# Fitting a minibinder to a putative pre-16S rRNA nuclease

The binder covers a two-part surface on its target, a putative pre-16S rRNA nuclease: a stretch of strand and loop with accessible backbone, and an adjoining helical face where hydrophobic side chains lie among charged ones.

Target sequence: MICPGMDDFAAALPRVGALAGLDLGTKTIGVAVSDTLRGIATPLRTIRREKFSLDLADLMKTVAERQIAGFVLGLPVNMDGSEGPRAQSTRAFARNLEKLTPLPITFWDERLSTVAAERAMLEADLSRKRRAELVDHVAAGFILQGALDRLAHLGRAHG

Starting binder, 86 residues: NKLEKLLELLSEYLSKNKKRLERMGQEEREKEIKKFLKKEAKKLKIEDIDVDKIVEKAKKVASKRGKLNISPQDFIVGFRIYIAEQ

The two are predicted to dock like this:
């Protein structure tokens, strides 16, 4: 179920349960997971993309192993608010993911966090090889943490 | 992998103690996190952990974000970088 906003996403979630954050690239899917109390996002792994069905099957293994209760997809909108090919591809991925799971799915606007600056920082600090091994799931961690902080704020406002 | 397990334990610790740790001064928070990591690494029989390097990586992550204070996320990312260098 694709939730249009964070309020709708929060309403669709169980009270506890880990969330998964995704950084969707053309060749990779960066994956982060939270703790069950949704306090801290931890970068987990990077999936090398091959075929859509294989990529999603691999992702769904993580979902089952970690008992994921919902998904947060980074949405790479342009700074002026327009959506380019990457954002469109992210929405297409969400529609296909929705066919495979009843779990809530939402987007996190990447302009609301420092994901681009944090990715650039990691690329500058790491060797070329370690950058390829690390950057995408760390970026997913920053995406997910932004959403977790927002959910915590919403919980205080409603509680 | 024992280092991955330790990172999971750190994540749970930071989440459960988030408000308490945020109210500490940075030096005290660093000491608390190093103490936690040493204790849990010993239980996991991780023989060669360099907790000072983990904190150093976390400080670098925070600094690159333009921050003096190290957030829980900075420790997590710093630890992930540490693992990648092993």

All structures and effects on binding described here are computed, and none is measured at the bench. Each mutant is made from the template, meaning the best design so far, and edits always refer to binder residues.

## Mutant 1: Glu8Ala/Gln73Ala

Glu8, on binder helix 1, forms a salt bridge with target Arg66, while Gln73, on binder helix 4, lies against target Phe142 and Gln145. The binder with both alanines is predicted to underperform the template. Ala8 has no stable partner, and Ala73 reaches only target Gln145. Either loss could account for the decline.

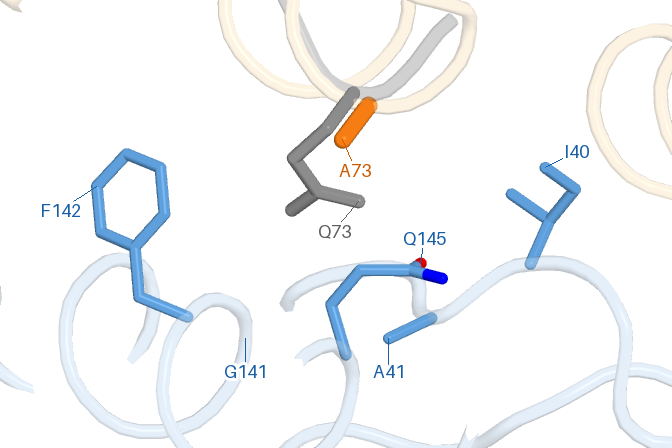
Gln73Ala near target Phe142 and Gln145, with the old side chain gray, the new one orange and target residues blue. Here and below, any dashes link polar atoms that lie close in one sampled model; the description keeps to bonds found in a majority of the models.

## Mutant 2: Gln73Leu/Arg80Phe

Binder Gln73 now changes along with Arg80 of helix 4, which touches target Leu134 and hydrogen-bonds to the backbone of target Pro43. With these edits, the complex is expected to form less readily. Leu73 keeps the glutamine's neighbours, and Phe80 meets target Pro43, Leu134 and His137. The added packing may not repay the lost hydrogen bond.

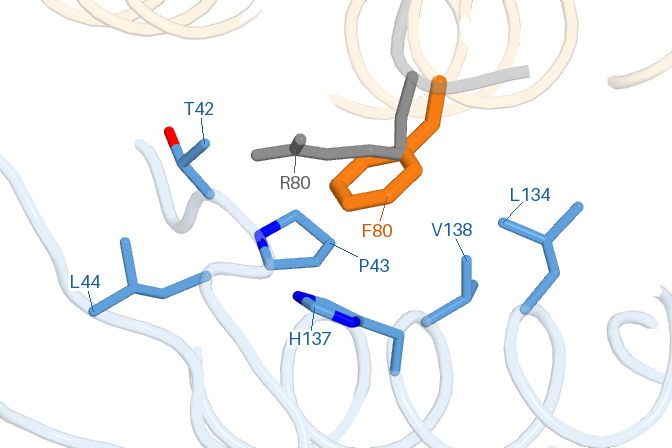
Arg80Phe beside target Pro43, Leu134 and His137.

## Mutant 3: Ser11Trp/Ala84Asn

Ser11, on binder helix 1, hydrogen-bonds to target Thr42, and the backbone of Ala84, late in helix 4, bonds to target Arg130. Under these edits, predicted affinity goes up, and this mutant becomes the template.

Trp11 spreads across target Val33, Ser34, Asp35, Ile40 and Thr42 and hydrogen-bonds to the Ile40 backbone. Asn84 keeps the backbone bond and adds target Leu134. Binder Leu7 and Leu14 lose their contacts, and Ser15 now only rests against target Asp35, its former hydrogen-bond partner. The broad indole looks the likelier contributor, though the edits are not separated.

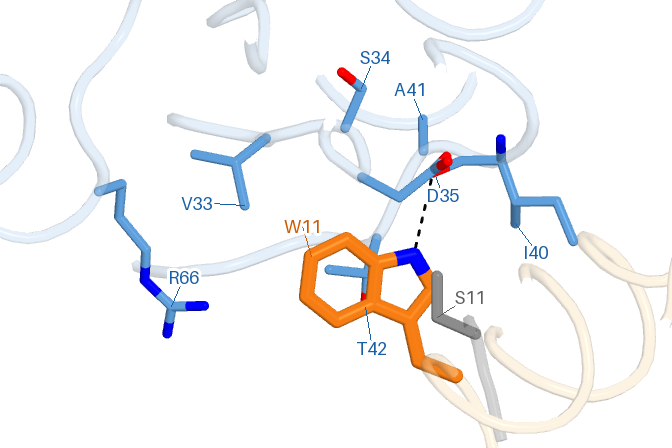
Ser11Trp with target Val33, Asp35, Ile40 and Thr42.

## Mutant 4: Ser15Arg/Gln73Leu/Arg80Glu

On the binder, Ser15 of helix 1 touches target Asp35, Gln73 meets target Phe142 and Gln145, and Arg80 holds target Pro43 and Leu134. The triple mutant is predicted to fall far short of the template. It cannot be placed reliably on the target, so no contacts explain the drop, although the charge reversal is one suspect.

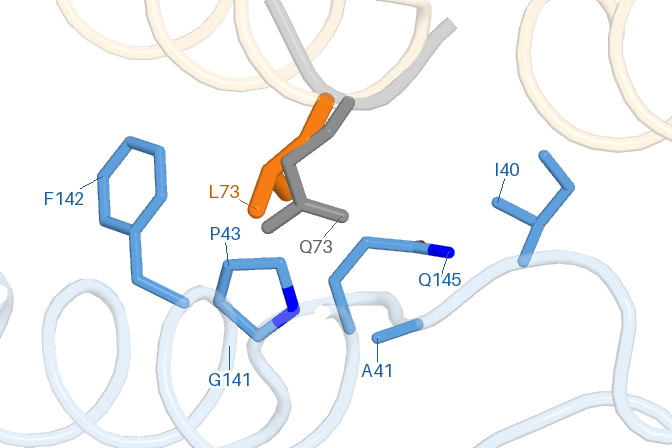
Gln73Leu near target Ala41, Phe142 and Gln145.

## Mutant 5: Gln73Met/Val77Ala/Ile81Glu

Along binder helix 4, Gln73 and Val77 share target Phe142, Val77 also touches target Val138, and Ile81 grazes target Leu122 and Leu126. After these edits, the modelled complex forms far less readily. Its geometry is uncertain, but shrinking the valine and putting a charge near leucines could both undermine hydrophobic packing.

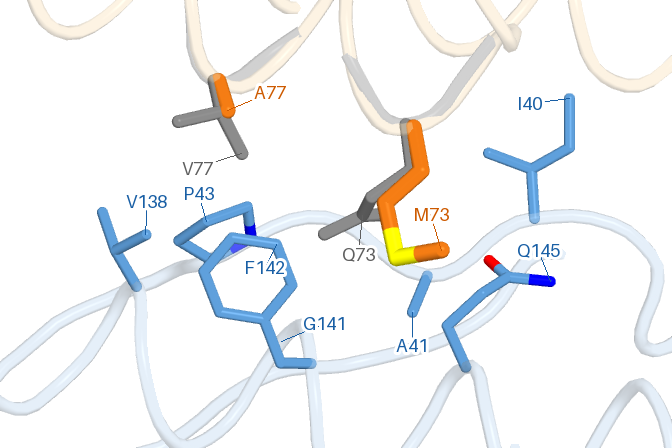
Gln73Met/Val77Ala overlaid on the template's pose, near target Val138, Phe142 and Gln145.

## Mutant 6: Ser15Met/Lys18Ser

These residues of binder helix 1 face a target loop, Ser15 at the loop's Asp35 and Lys18 at its Gly39 and Ile40. Under the two edits, computed affinity goes down sharply. No dependable pose emerges. Methionine may crowd the loop, or serine may be too short to cover it.

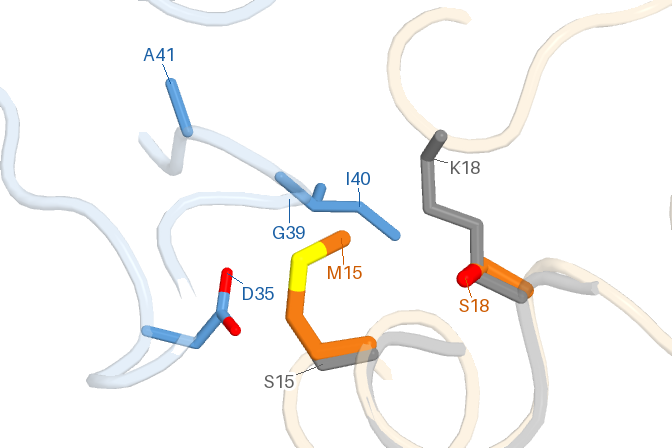
Ser15Met/Lys18Ser overlaid on the template's pose, beside target Asp35, Gly39 and Ile40.

## Mutant 7: Trp11Gly/Arg80His

Binder Trp11 covers the target's strand-and-loop patch, and binder Arg80 bonds to the backbone of target Pro43. The binder with these edits is predicted to trail the template. Gly11 only brushes target Ile40 and Thr42, while His80 touches target Pro43, Leu134 and His137 without that bond. Binder Leu7, Leu14 and Ser15 regain earlier interactions, perhaps cushioning the loss of the indole.

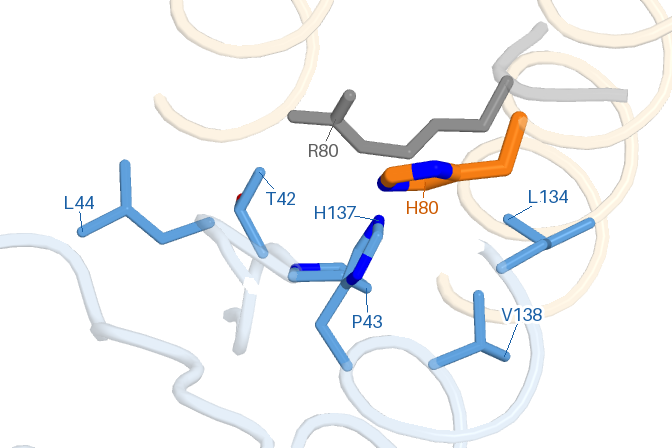
Arg80His among target Pro43, Leu134 and His137.

## Mutant 8: Trp11Val/Arg65Tyr/Glu85Ala

Binder Trp11 changes again, now with Arg65 of helix 3, which leans on target Glu118, and Glu85 of helix 4, which has no lasting contact. The resulting complex is expected to form much less readily. Without a trustworthy pose the cause stays open, though valine can supply neither the indole's reach nor its hydrogen bond.

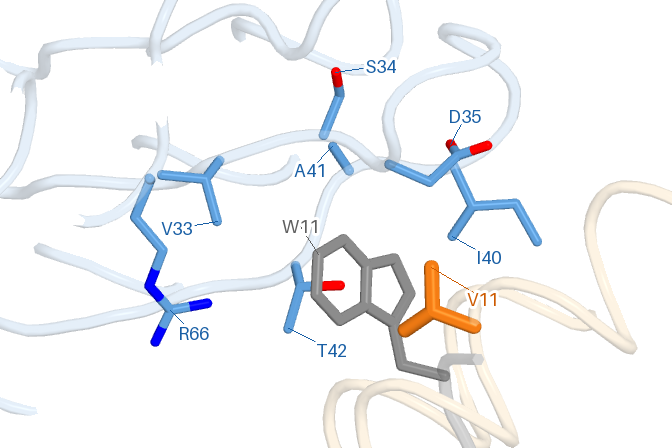
Trp11Val facing target Val33, Asp35, Ile40 and Thr42.

## Mutant 9: Leu7Arg/Gln73His

Leu7, on binder helix 1, has no steady partner in the template, and binder Gln73 still lies against target Phe142 and Gln145. Under this pair, predicted affinity goes up markedly, giving a new template.

Arg7 hydrogen-bonds to target Thr42 and the backbone of target Pro43. His73 keeps the glutamine's contacts, adds target Ala41 and Gly141, and bonds to the Ala41 backbone. Binder Arg80 releases target Pro43, and binder Asn84 loses its backbone bond to target Arg130. Both new side chains may help by satisfying exposed polar groups on the target strand.

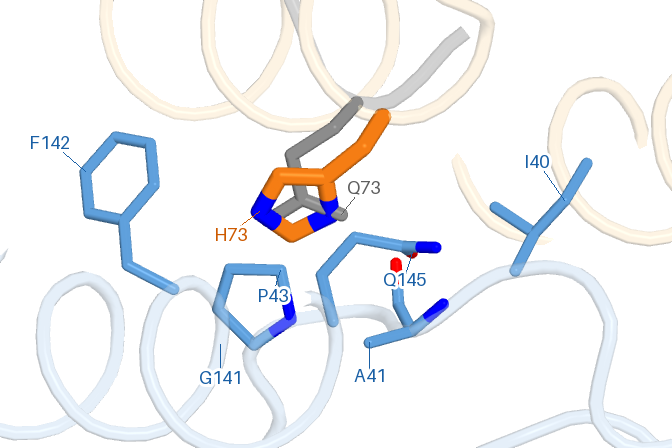
Gln73His among target Ala41, Gly141, Phe142 and Gln145.

## Mutant 10: Lys67Gln/Asp74Glu/Asn84Ala

Binder Lys67, in a loop, and Asp74, on helix 4, make no persistent contact, whereas Asn84 hydrogen-bonds to target Arg130 and touches target Leu134. The binder with these edits is predicted to outbind the template, and replaces it.

Gln67 and Glu74 remain without steady partners, and Ala84 merely skims target Leu126, Arg130 and Leu134. Binder His73 gains a bond to the backbone of target Gly141, which may reflect better seating. Contacts at the edited positions do not explain the gain.

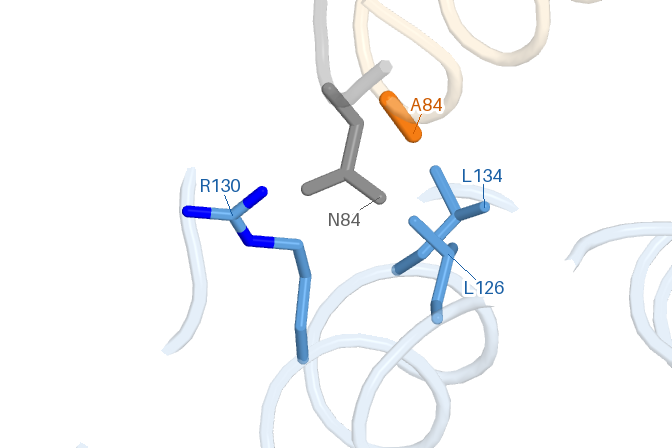
Asn84Ala near target Leu126, Arg130 and Leu134.

## Mutant 11: Trp11Ser/Arg80Phe

Binder Trp11 still spans the strand and loop, while Arg80 now touches target Leu134 and hydrogen-bonds to target His137. With both replaced, the complex is predicted to form far less readily. Ser11 holds only target Thr42, and Phe80 sits against target Pro43 and Val138. Binder Arg7 loses its bond to target Thr42, and binder Glu8 its salt bridge, suggesting that the disruption spreads along helix 1.

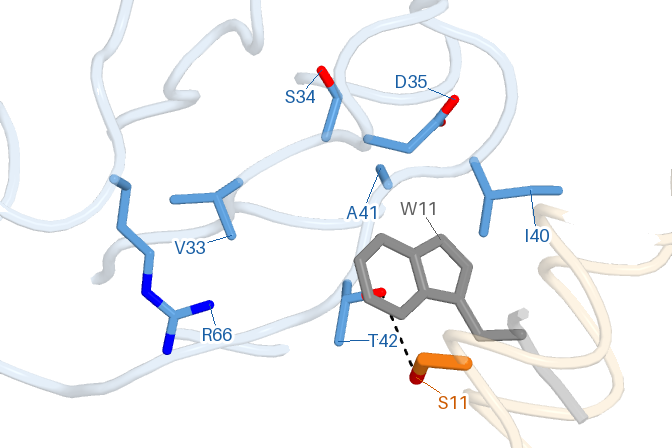
Trp11Ser with target Ile40, Thr42 and Arg66.

## Mutant 12: Lys18Met/Arg65Phe

Binder Lys18 lies over target Gly39 and Ile40, and binder Arg65 now rests on target Ala116 and Phe142. Under these edits, modelled affinity drops steeply. Met18 preserves the loop contacts, but Phe65 finds no stable partner. The binder gains contacts at target Glu123, Ala124 and Asp125, yet its His73 loses the bond to target Gly141 and its Val77 leaves target Val138. It may be shifting toward the edge of the site at the centre's expense.

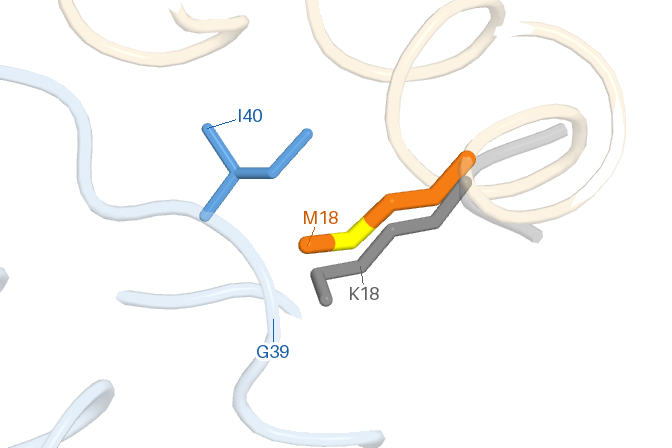
Lys18Met beside target Gly39 and Ile40.

## Mutant 13: Ser15Tyr/Lys60Arg/His73Trp

On the binder, Ser15 touches target Asp35, Lys60 of helix 3 grazes target Glu123, and His73 bridges the backbones of target Ala41 and Gly141. This mutant is predicted to underperform the template by a wide margin. Its placement is unresolved, but tryptophan is plausibly too bulky for the histidine's niche, and tyrosine could crowd the loop.

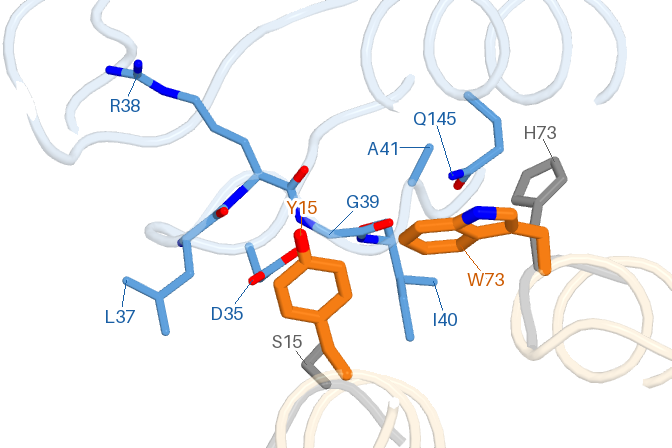
His73Trp/Ser15Tyr overlaid on the template's pose, near target Asp35, Ile40, Ala41 and Gln145.

## Mutant 14: Ile76Phe/Ile81Leu

On binder helix 4, Ile76 sits against target Thr42 and Ile81 just reaches target Leu134. If the binder takes both edits, its complex is expected to form much less readily. There is no reliable arrangement to inspect. A phenyl ring forced against the target strand seems more disruptive than the conservative leucine, but that is conjecture.

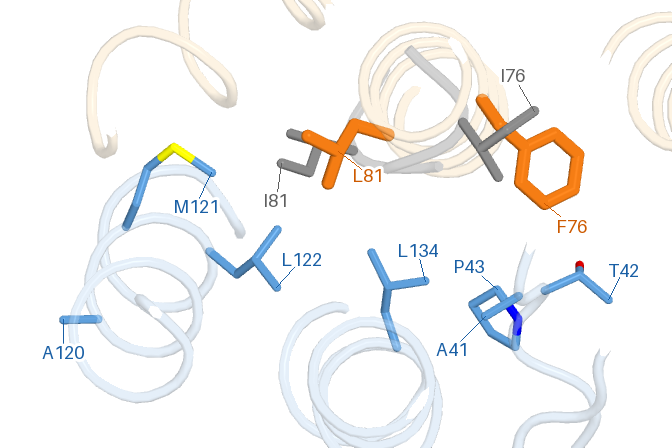
Ile76Phe/Ile81Leu with target Thr42, Pro43, Leu122 and Leu134.

## Mutant 15: Ser15Glu/Arg80Leu

Binder Ser15 adjoins target Asp35, and binder Arg80 engages target Leu134 and His137. Under these edits, predicted affinity goes down. Glu15 brings its negative charge close to that aspartate, Leu80 contacts target Pro43 and Leu134 with no hydrogen bond, and binder Lys18 lifts off the loop. Repulsion and the lost interactions probably share the cost.

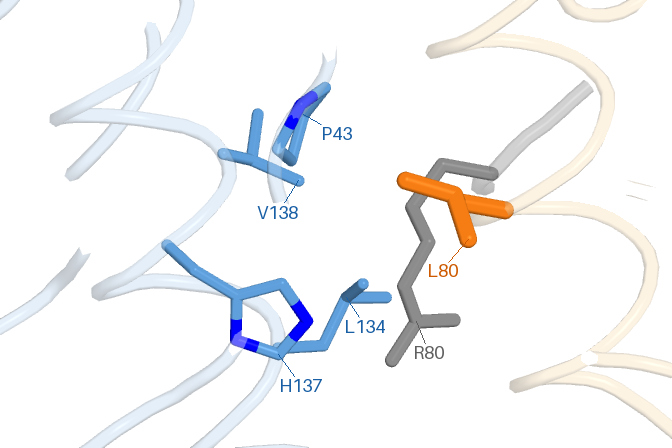
Arg80Leu near target Pro43, Leu134 and His137.

## What this target wants from a binder

The best design is mutant 10, which carries Leu7Arg/Ser11Trp/Lys67Gln/Gln73His/Asp74Glu relative to the start. It is predicted to bind far better than the starting binder, with a confidently modelled interface.

Final sequence: NKLEKLRELLWEYLSKNKKRLERMGQEEREKEIKKFLKKEAKKLKIEDIDVDKIVEKAKKVASKRGQLNISPHEFIVGFRIYIAEQ

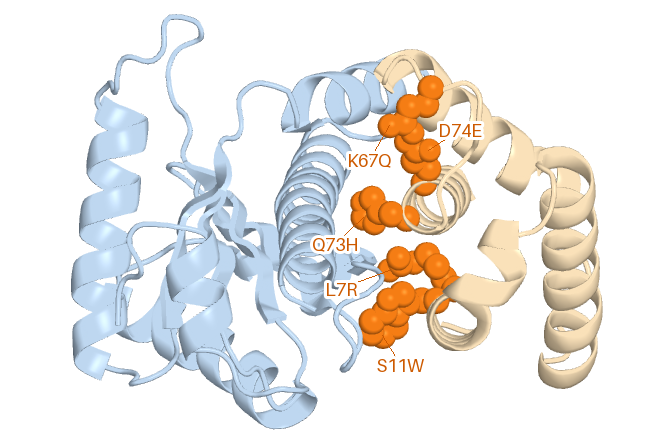
The final complex, with the target pale blue, the binder pale orange and side chains that differ from the start as orange spheres.

The predictions favor a binder that combines packing with hydrogen bonds to the target backbone from Ile40 to Pro43. That means a long donor, arginine, at binder position 7, a broad indole at 11, and a compact histidine at 73 linking the target's strand and helix.

Around these, the favored binder keeps Glu8 and Lys64 paired with target Arg66 and Glu123, a small residue at 15, and long basic side chains at 18, 65 and 80. Its modest hydrophobics, Val61, Pro72, Ile76 and Val77, cover the strand and loop and the area around target Phe142.

The predictions disfavor mutants that shrink binder position 11, put acid opposite target Asp35, install bulkier aromatics at 73 or 76, or replace the arginine at 65 or 80. Because every mutant combines edits, these preferences for single positions remain inferences.